# Designing a minibinder against a bacterial transcriptional regulator

Target, a bacterial transcriptional regulator: MNQTEKKKKAILETTFHLLNQKTIREITVDEIAHKADVSKVTLFKYFHSKNQLINQVIRQNLNQLSLEIKTLIESNLDFNQTYQAILQLKIQQLEHYQPIFSENMMTQYTNSPELLDDDALSLQKQIYLLLFQKGQAEGKISSDYSQEDFLLILSIFNSGVKGLSMNLLIEKAEIVSRFFLNGWK

Starting binder: NNFFFFFAISYFFYLMSGNVKKYVDKIKKQAEKVVEYLKKKGDKDLSPDELYEKALEKVLFRLFISPP

Modelled complex:
């Protein structure tokens, strides 16, 4: 690994560590550069701004998770086993990071519309399509539904969920799950 | 816009998993960690129910805004 790649890696790892310790507002480029053992000039040469650096750190974590999920979908697991493995992976990721990291991610998603670039959006769409296709191939999702029908029904569902409290979504998830599992057959 | 739609799709697939109960306790445990963080941050004007709702929002956002 060349010197440029070593410096970029050190900056990204330092930034990730700080995002697990304090808020984005409390993190300074001076602190990142000092802890990564690089000059501030070098940091700006590679990443252009604090905001872009934080976006890059978050993108790396999301892309890595997305590729692991894609591998699970493409495996020999059945549809139910596949989604159980995806949930377990996501829960393990949630358990691994500090609570403040969750707040920092939410802040950055809200304030930085460019956080999800075209490659990330394309990968997310590919993953949803693969999972939908797997469900249809196994009879868990009826072949009578087109992708357009599915998106329409999800749009109706999305509108209904939008006004509900987070506690309600979790406390009633089991009964709602039972309704949808019986209604899609 | 896109963020909330991905949240809804991910939540929908969570419901379709048929194993919702298994993960509810883990989600609640993570929300309790976030409640403790929010208390230490000094936002003490919120009721326990409001703190918990805010904590769940952060946990569910992380869980469901990423691909399913």
């Amino acid at each position: 690994m060349n010197q440029t790649e070593k410096k970029k890696k050190a900056i990204l790892e330092t930034t990730f560590h700080l995002l697990n310790q304090k808020t984005i507002r409390e993190i300074t480029v001076d602190e990142i550069a000092h802890k990564a053992d690089v000059s501030k000039v070098t940091l700006f040469k590679y990443f252009h701004s604090k905001n872009q650096l934080i976006n890059q750190v978050i993108r790396q974590n999301l892309n890595q998770l997305s590729l692991e999920i894609k591998t699970l979908i493409e495996s020999n697991l059945d549809f139910n086993q596949t989604y159980q493995a995806i949930l377990q992976l996501k829960i393990q990721q949630l358990e691994h990071y500090q609570p403040i990291f969750s707040e920092n991610m939410m802040t950055q998603y809200t304030n930085s519309p460019e956080l999800l670039d075209d490659d990330a959006l394309s990968l997310q769409k590919q993953i949803y399509l693969l999972l939908f296709q797997k469900g249809q191939a196994e009879g868990k999702i009826s072949s009578d539904y087109s992708q357009e029908d599915f998106l329409l029904i999800l749009s109706i569902f999305n509108s209904g969920v939008k006004g509900l409290s987070m506690n309600l979504l979790i406390e009633k998830a089991e009964i709602v799950s039972r309704f949808f599992l019986n209604g899609w057959k | 816009n896109n963020f909330f739609f991905f949240f809804a799709i991910s939540y929908f697939f969570y419901l379709m998993s048929g194993n919702v109960k298994k993960y509810v306790d883990k989600i609640k445990k993570q929300a309790e960690k976030v409640v403790e963080y929010l208390k230490k941050k000094g936002d003490k004007d919120l009721s326990p129910d409001e703190l918990y709702e805010k904590a769940l929002e952060k946990v569910l956002f992380r869980l469901f805004i990423s691909p399913p």

All structures and binding changes here are computed predictions, not measurements.

## 1. F6S and M16D

Is predicted binding diminished in the F6S/M16D mutant?

Result: No, it is about the same, and the starting binder remains the reference. In helix 1, serine gives up F6's packing against target L121, Q124 and Y128 but adds a hydrogen bond to Y128, perhaps compensating. Binder position 16 only grazes the target either way.

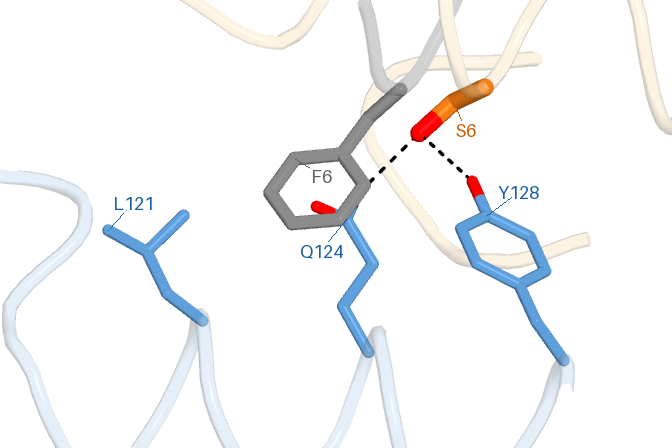
F6S beside target L121, Q124 and Y128, with the old side chain gray, the new one orange and target residues blue. The close-ups each come from a single predicted structure, whose polar contacts are dashed; a bond that most other predictions lack is treated as absent in the text.

## 2. S10D

Say we engineer S10D into the binder. Gain, loss, or no real change in predicted binding?

Result: No real change, so the reference stands. This helix 1 aspartate forms a salt bridge with target K90, but serine's hydrogen bond to target Y128 disappears, as does binder P67's backbone bond to K90. The exchanges may cancel.

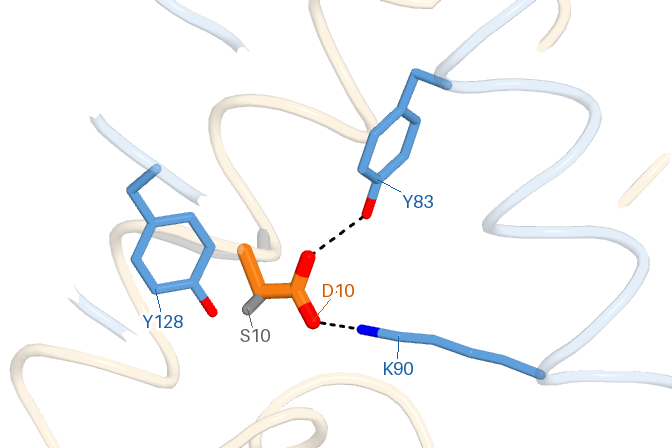
S10D with target Y83, K90 and Y128.

## 3. F6G and K58E

Give a verdict on F6G with K58E: tighter, looser, or the same predicted binding?

Result: About the same; neither is kept. Glycine retains only the backbone hydrogen bond to target Y128, again suggesting that binder F6's ring is dispensable. In helix 3, E58 brings a like charge near target E103, which the mutant appears to tolerate.

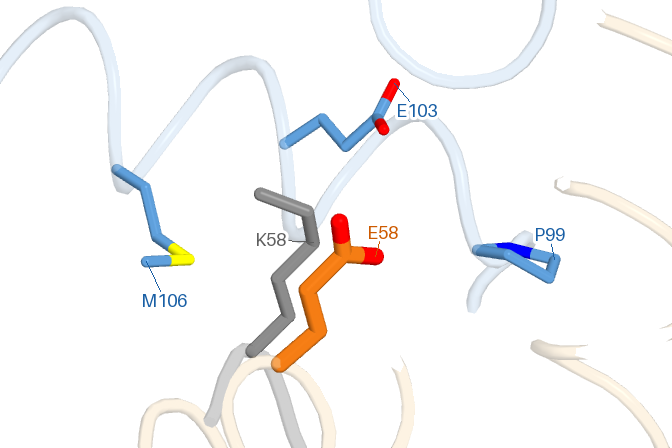
K58E with target P99, E103 and M106.

## 4. N2P and Y14L

After N2P and Y14L, is the binder expected to bind more or less avidly?

Result: More avidly, it seems, and this mutant becomes the reference. In helix 1, proline rests against target L121, whereas N2 has no stable partner. Leucine trades tyrosine's packing on target L87 for a backbone hydrogen bond to target Y83. Either replacement could be responsible.

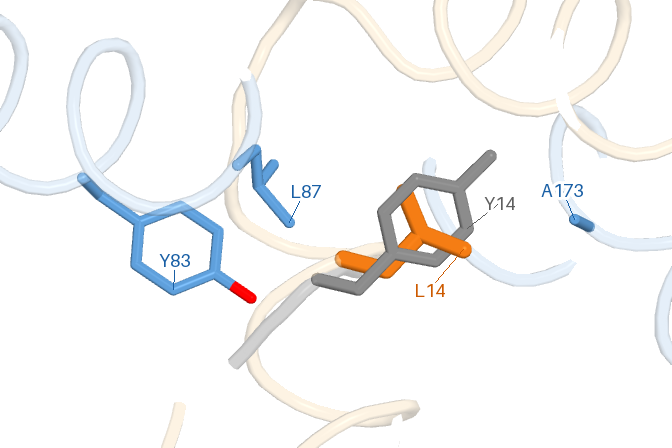
Y14L with target Y83, L87 and A173.

## 5. L63Y

What happens to predicted binding if we go with L63Y?

Result: It improves, and Y63 joins the reference. Like leucine, this helix 3 tyrosine lies against target K90 and I91, with a backbone hydrogen bond to K90, so local contacts do not explain the gain. Elsewhere, binder P2, F3 and F5 pick up nonpolar contacts that may contribute.

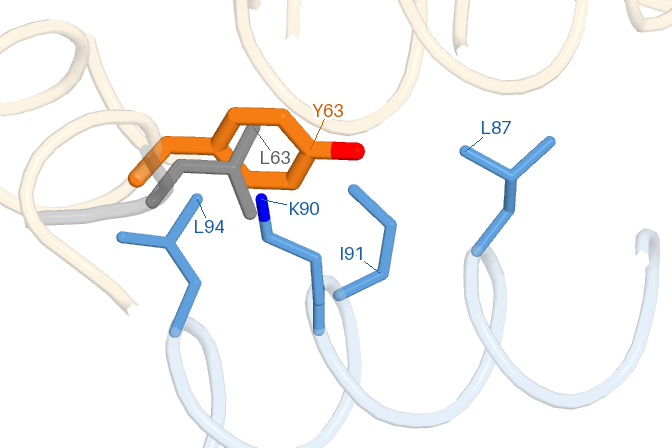
L63Y with target L87, K90, I91 and L94.

## 6. L14S and E53T

Is modelled binding diminished in the L14S/E53T mutant?

Result: Yes, greatly, so the reference stands. Serine in helix 1 contacts target Y83 and L87, while threonine in helix 3 still hydrogen-bonds to target N167. These contacts leave the drop unexplained, though a small polar residue may suit the nonpolar surroundings of binder position 14 poorly.

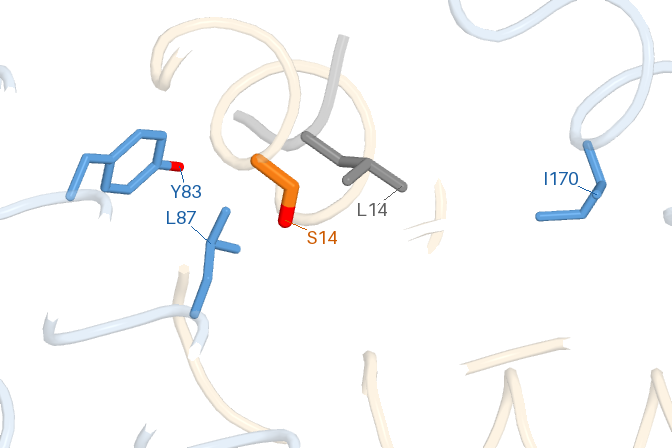
L14S with target Y83, L87 and I170.

## 7. K28R and Y37L

Say we build in K28R and Y37L. Is the prediction a gain, a loss, or no real change?

Result: A loss; both helix 2 replacements are dropped. Arginine keeps the charge but not lysine's salt bridge to target E171. Leucine still meets target P99 and I100 but lacks tyrosine's hydroxyl for bonding to target E103. Either missing polar link could matter.

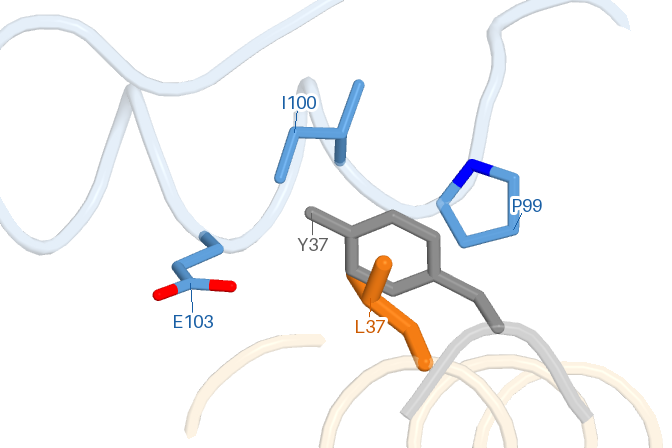
Y37L with target P99, I100 and E103.

## 8. F12H and Y63L

What is the verdict on F12H with Y63L: tighter, looser, or the same computed binding?

Result: Looser, and the reference is unchanged. Histidine in helix 1 hydrogen-bonds to target Y83 but loses target F157, placing a polar ring among hydrophobic side chains. However, Y63L undoes an earlier gain, which alone could explain the decline.

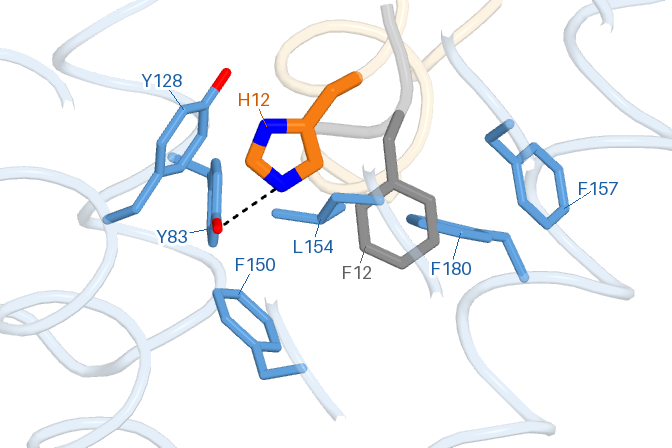
F12H with target Y83, L154, F157 and F180.

## 9. L15P and L60A

After L15P and L60A, is binding predicted to be more or less avid?

Result: Far less avid, it seems; neither is kept. Binder L15 nestles among target F157, A173, V176 and F180. Proline loses those contacts and may distort helix 1. In helix 3, the short alanine keeps target M166 but no longer reaches N167 or I170. Both could contribute.

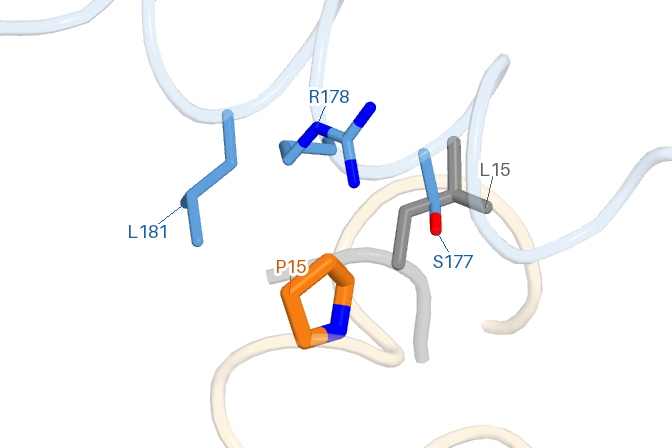
L15P with target S177, R178 and L181, the old binder laid onto the new pose.

## 10. K22A and R62N

What happens to modelled binding with K22A and R62N?

Result: It is roughly unchanged, so the reference stays. K22 in helix 2 only brushes target Q88, leaving little to lose. In helix 3, asparagine gives up target L94 and F101 but holds Y97, S102 and M105, suggesting that arginine's length and charge are not essential.

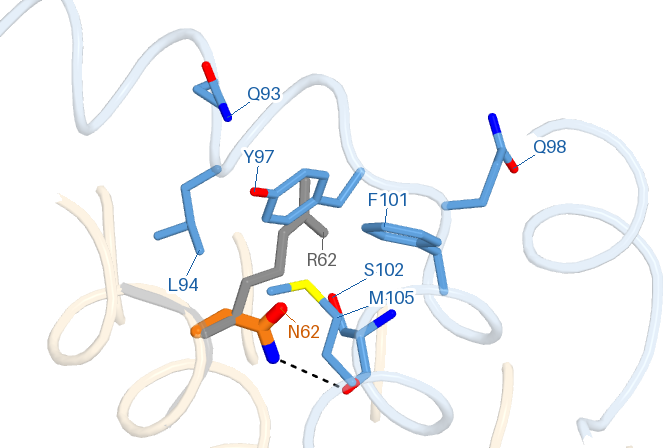
R62N with target L94, Y97, F101, S102 and M105.

## 11. I65P

Is predicted binding diminished in the I65P mutant?

Result: Yes, sharply, and I65 stays. At the end of helix 3, isoleucine fits against target L62, M105 and L116, whereas proline meets only target L65. Binder N1, P2 and F3 also lose contacts. Proline's constrained ring probably fills this hydrophobic patch poorly and shifts the binder.

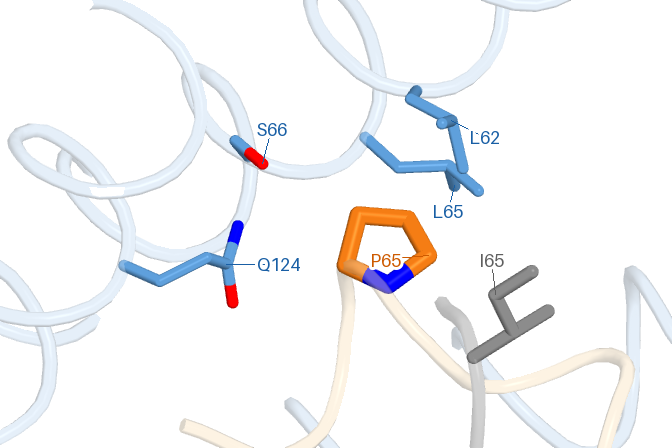
I65P with target L62, L65, S66 and Q124, the old binder superimposed on the new pose.

## 12. L15V and Q30E

Say we introduce L15V and Q30E. Gain, loss, or no real change in expected binding?

Result: No real change; neither is carried forward. Valine loses target F157 and F180 but keeps A173, V176 and S177, apparently enough for this helix 1 site. In helix 2, glutamate still lies against target L94 and E95 despite sharing the latter's charge.

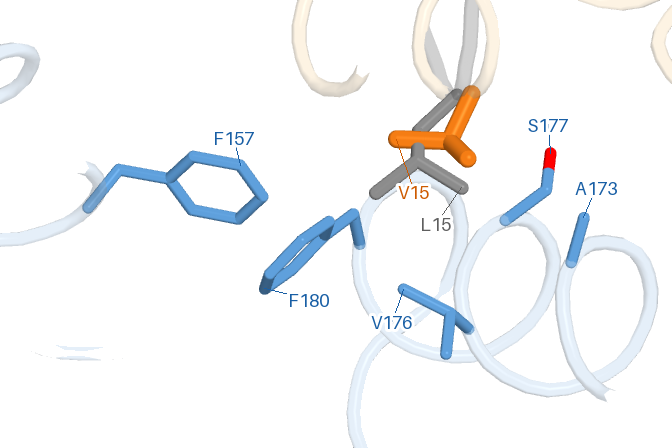
L15V with target F157, A173, V176, S177 and F180.

## 13. K26L and P67T

Give a verdict on K26L with P67T: is modelled binding tighter, looser, or the same?

Result: Looser, so the reference holds. Leucine in helix 2 preserves the contact with target I91. In the binder's tail, threonine exchanges packing against target S66 for a backbone hydrogen bond to target Q124. Losing proline's rigidity may hurt, but neither replacement is tested alone.

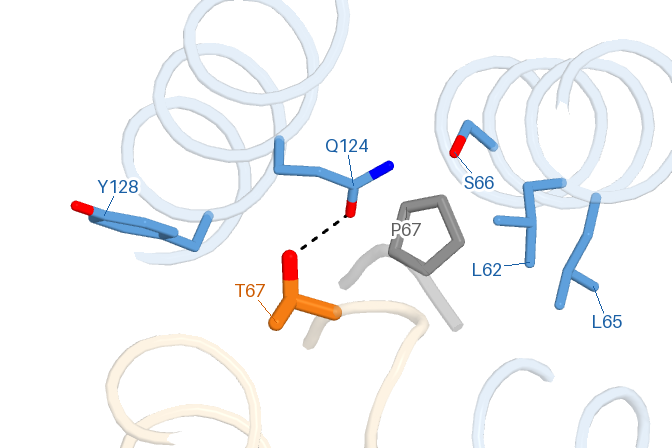
P67T with target L65, S66 and Q124.

## 14. Y11V and I65F

After Y11V and I65F, should we expect more or less avid binding?

Result: Much less avid in the prediction; both are dropped. In helix 1, Y11 contacts target F157, L169 and I170 and hydrogen-bonds to L169's backbone. Valine loses all this and meets target Y128 instead. Binder F65 keeps isoleucine's partners and adds target Y109 and L115, though its bulk could also carry a cost.

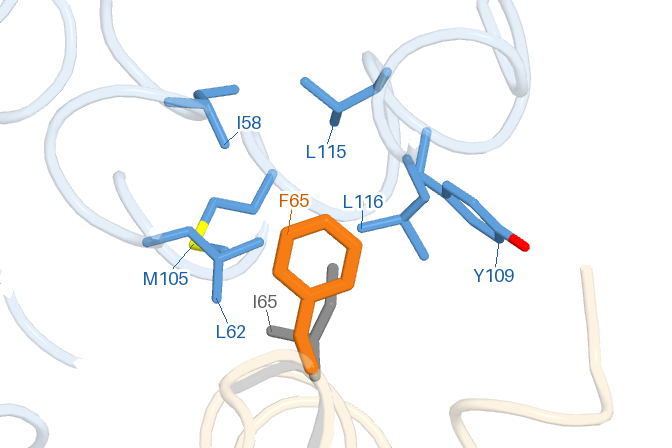
I65F with target L62, M105, Y109, L115 and L116.

## 15. L15W and V34M

What happens to computed binding if we choose L15W and V34M?

Result: It weakens, and the reference stays. Tryptophan lies against target S177, R178 and L181, away from leucine's hydrophobic pocket, suggesting that it is too large to fit. Methionine in helix 2 keeps valine's contact with target P99, though it may share the blame.

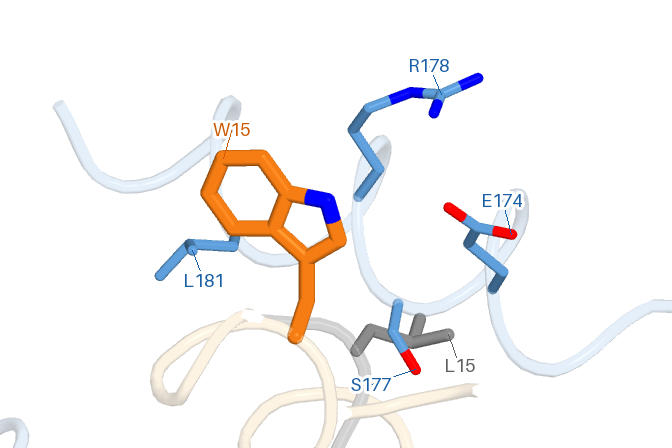
L15W with target E174, S177, R178 and L181, the old binder overlaid on the new pose.

## 16. Y11F and I65V

Is predicted binding diminished in the Y11F/I65V mutant?

Result: Yes, severely; neither is kept. Lacking the hydroxyl, binder F11 cannot hydrogen-bond to target L169's backbone. The shorter V65 retains target L62 and L116 but loses M105. Each replacement trims very little, so at least one site seems to demand a precise fit.

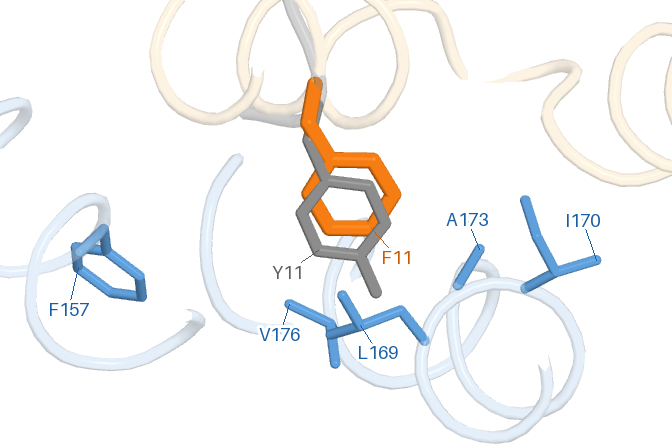
Y11F with target F157, L169, I170 and A173.

## 17. S10D and F61E

Say we engineer in S10D and F61E. Gain, loss, or no real change in modelled binding?

Result: A large loss, leaving the reference in place. Aspartate again pairs with target K90. In helix 3, glutamate forfeits F61's packing against target M105, M106 and Y109. Since S10D alone is neutral in the starting binder, putting a charge against this nonpolar patch is the likelier cause.

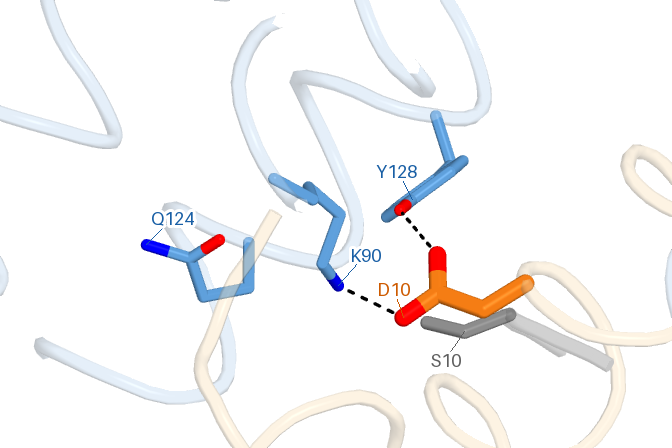
S10D with target K90, Q124 and Y128.

## 18. F4S and Y63L

What is the verdict on F4S with Y63L: tighter, looser, or the same predicted binding?

Result: Tighter, and both are kept. In helix 1, F4 only skims target N158 and G163, whereas serine hydrogen-bonds to N158. Binder L63 retains target K90 and I91. This design differs from mutant 4 only by F4S, yet surpasses mutant 5, which itself beats mutant 4. That points to serine, plausibly a better partner for the polar amide.

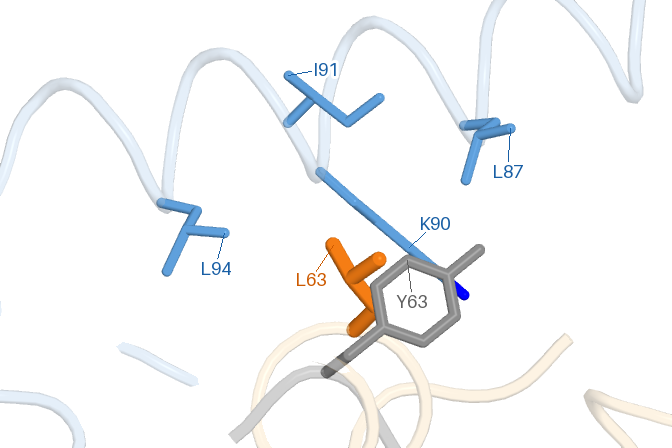
Y63L with target L87, K90, I91 and L94.

## What this target wants from a binder

The best design carries N2P, F4S and Y14L and is predicted to bind far better than the start, with a confidently modelled interface: NPFSFFFAISYFFLLMSGNVKKYVDKIKKQAEKVVEYLKKKGDKDLSPDELYEKALEKVLFRLFISPP

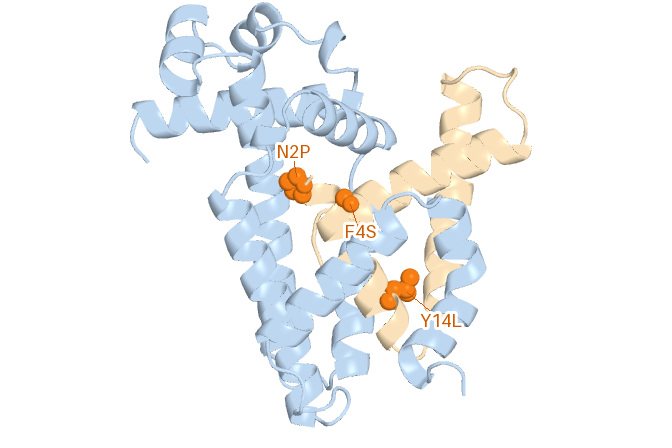
The whole final complex, with the target pale blue, the binder pale orange and side chains that differ from the start as orange spheres.

The predictions favor well-fitted hydrophobic side chains on binder helices 1 and 3: leucine or valine at 15 against target A173 and V176, phenylalanine at 61 against target M105, M106 and Y109, and isoleucine at 65 beside target L62. Binder F12, L14 and L60 extend this nonpolar surface.

They also favor particular polar partners: serine at 4 for target N158, tyrosine at 11 for target L169's backbone, and possibly lysine at 28 and tyrosine at 37 for target E171 and E103. Binder positions 6, 10, 16, 22, 30, 58 and 62 appear more forgiving.

The predictions argue most directly against proline at binder position 65. Paired replacements also warn, less conclusively, against proline or tryptophan at 15, a negative charge at 61, serine at 14, and removing tyrosine at 11.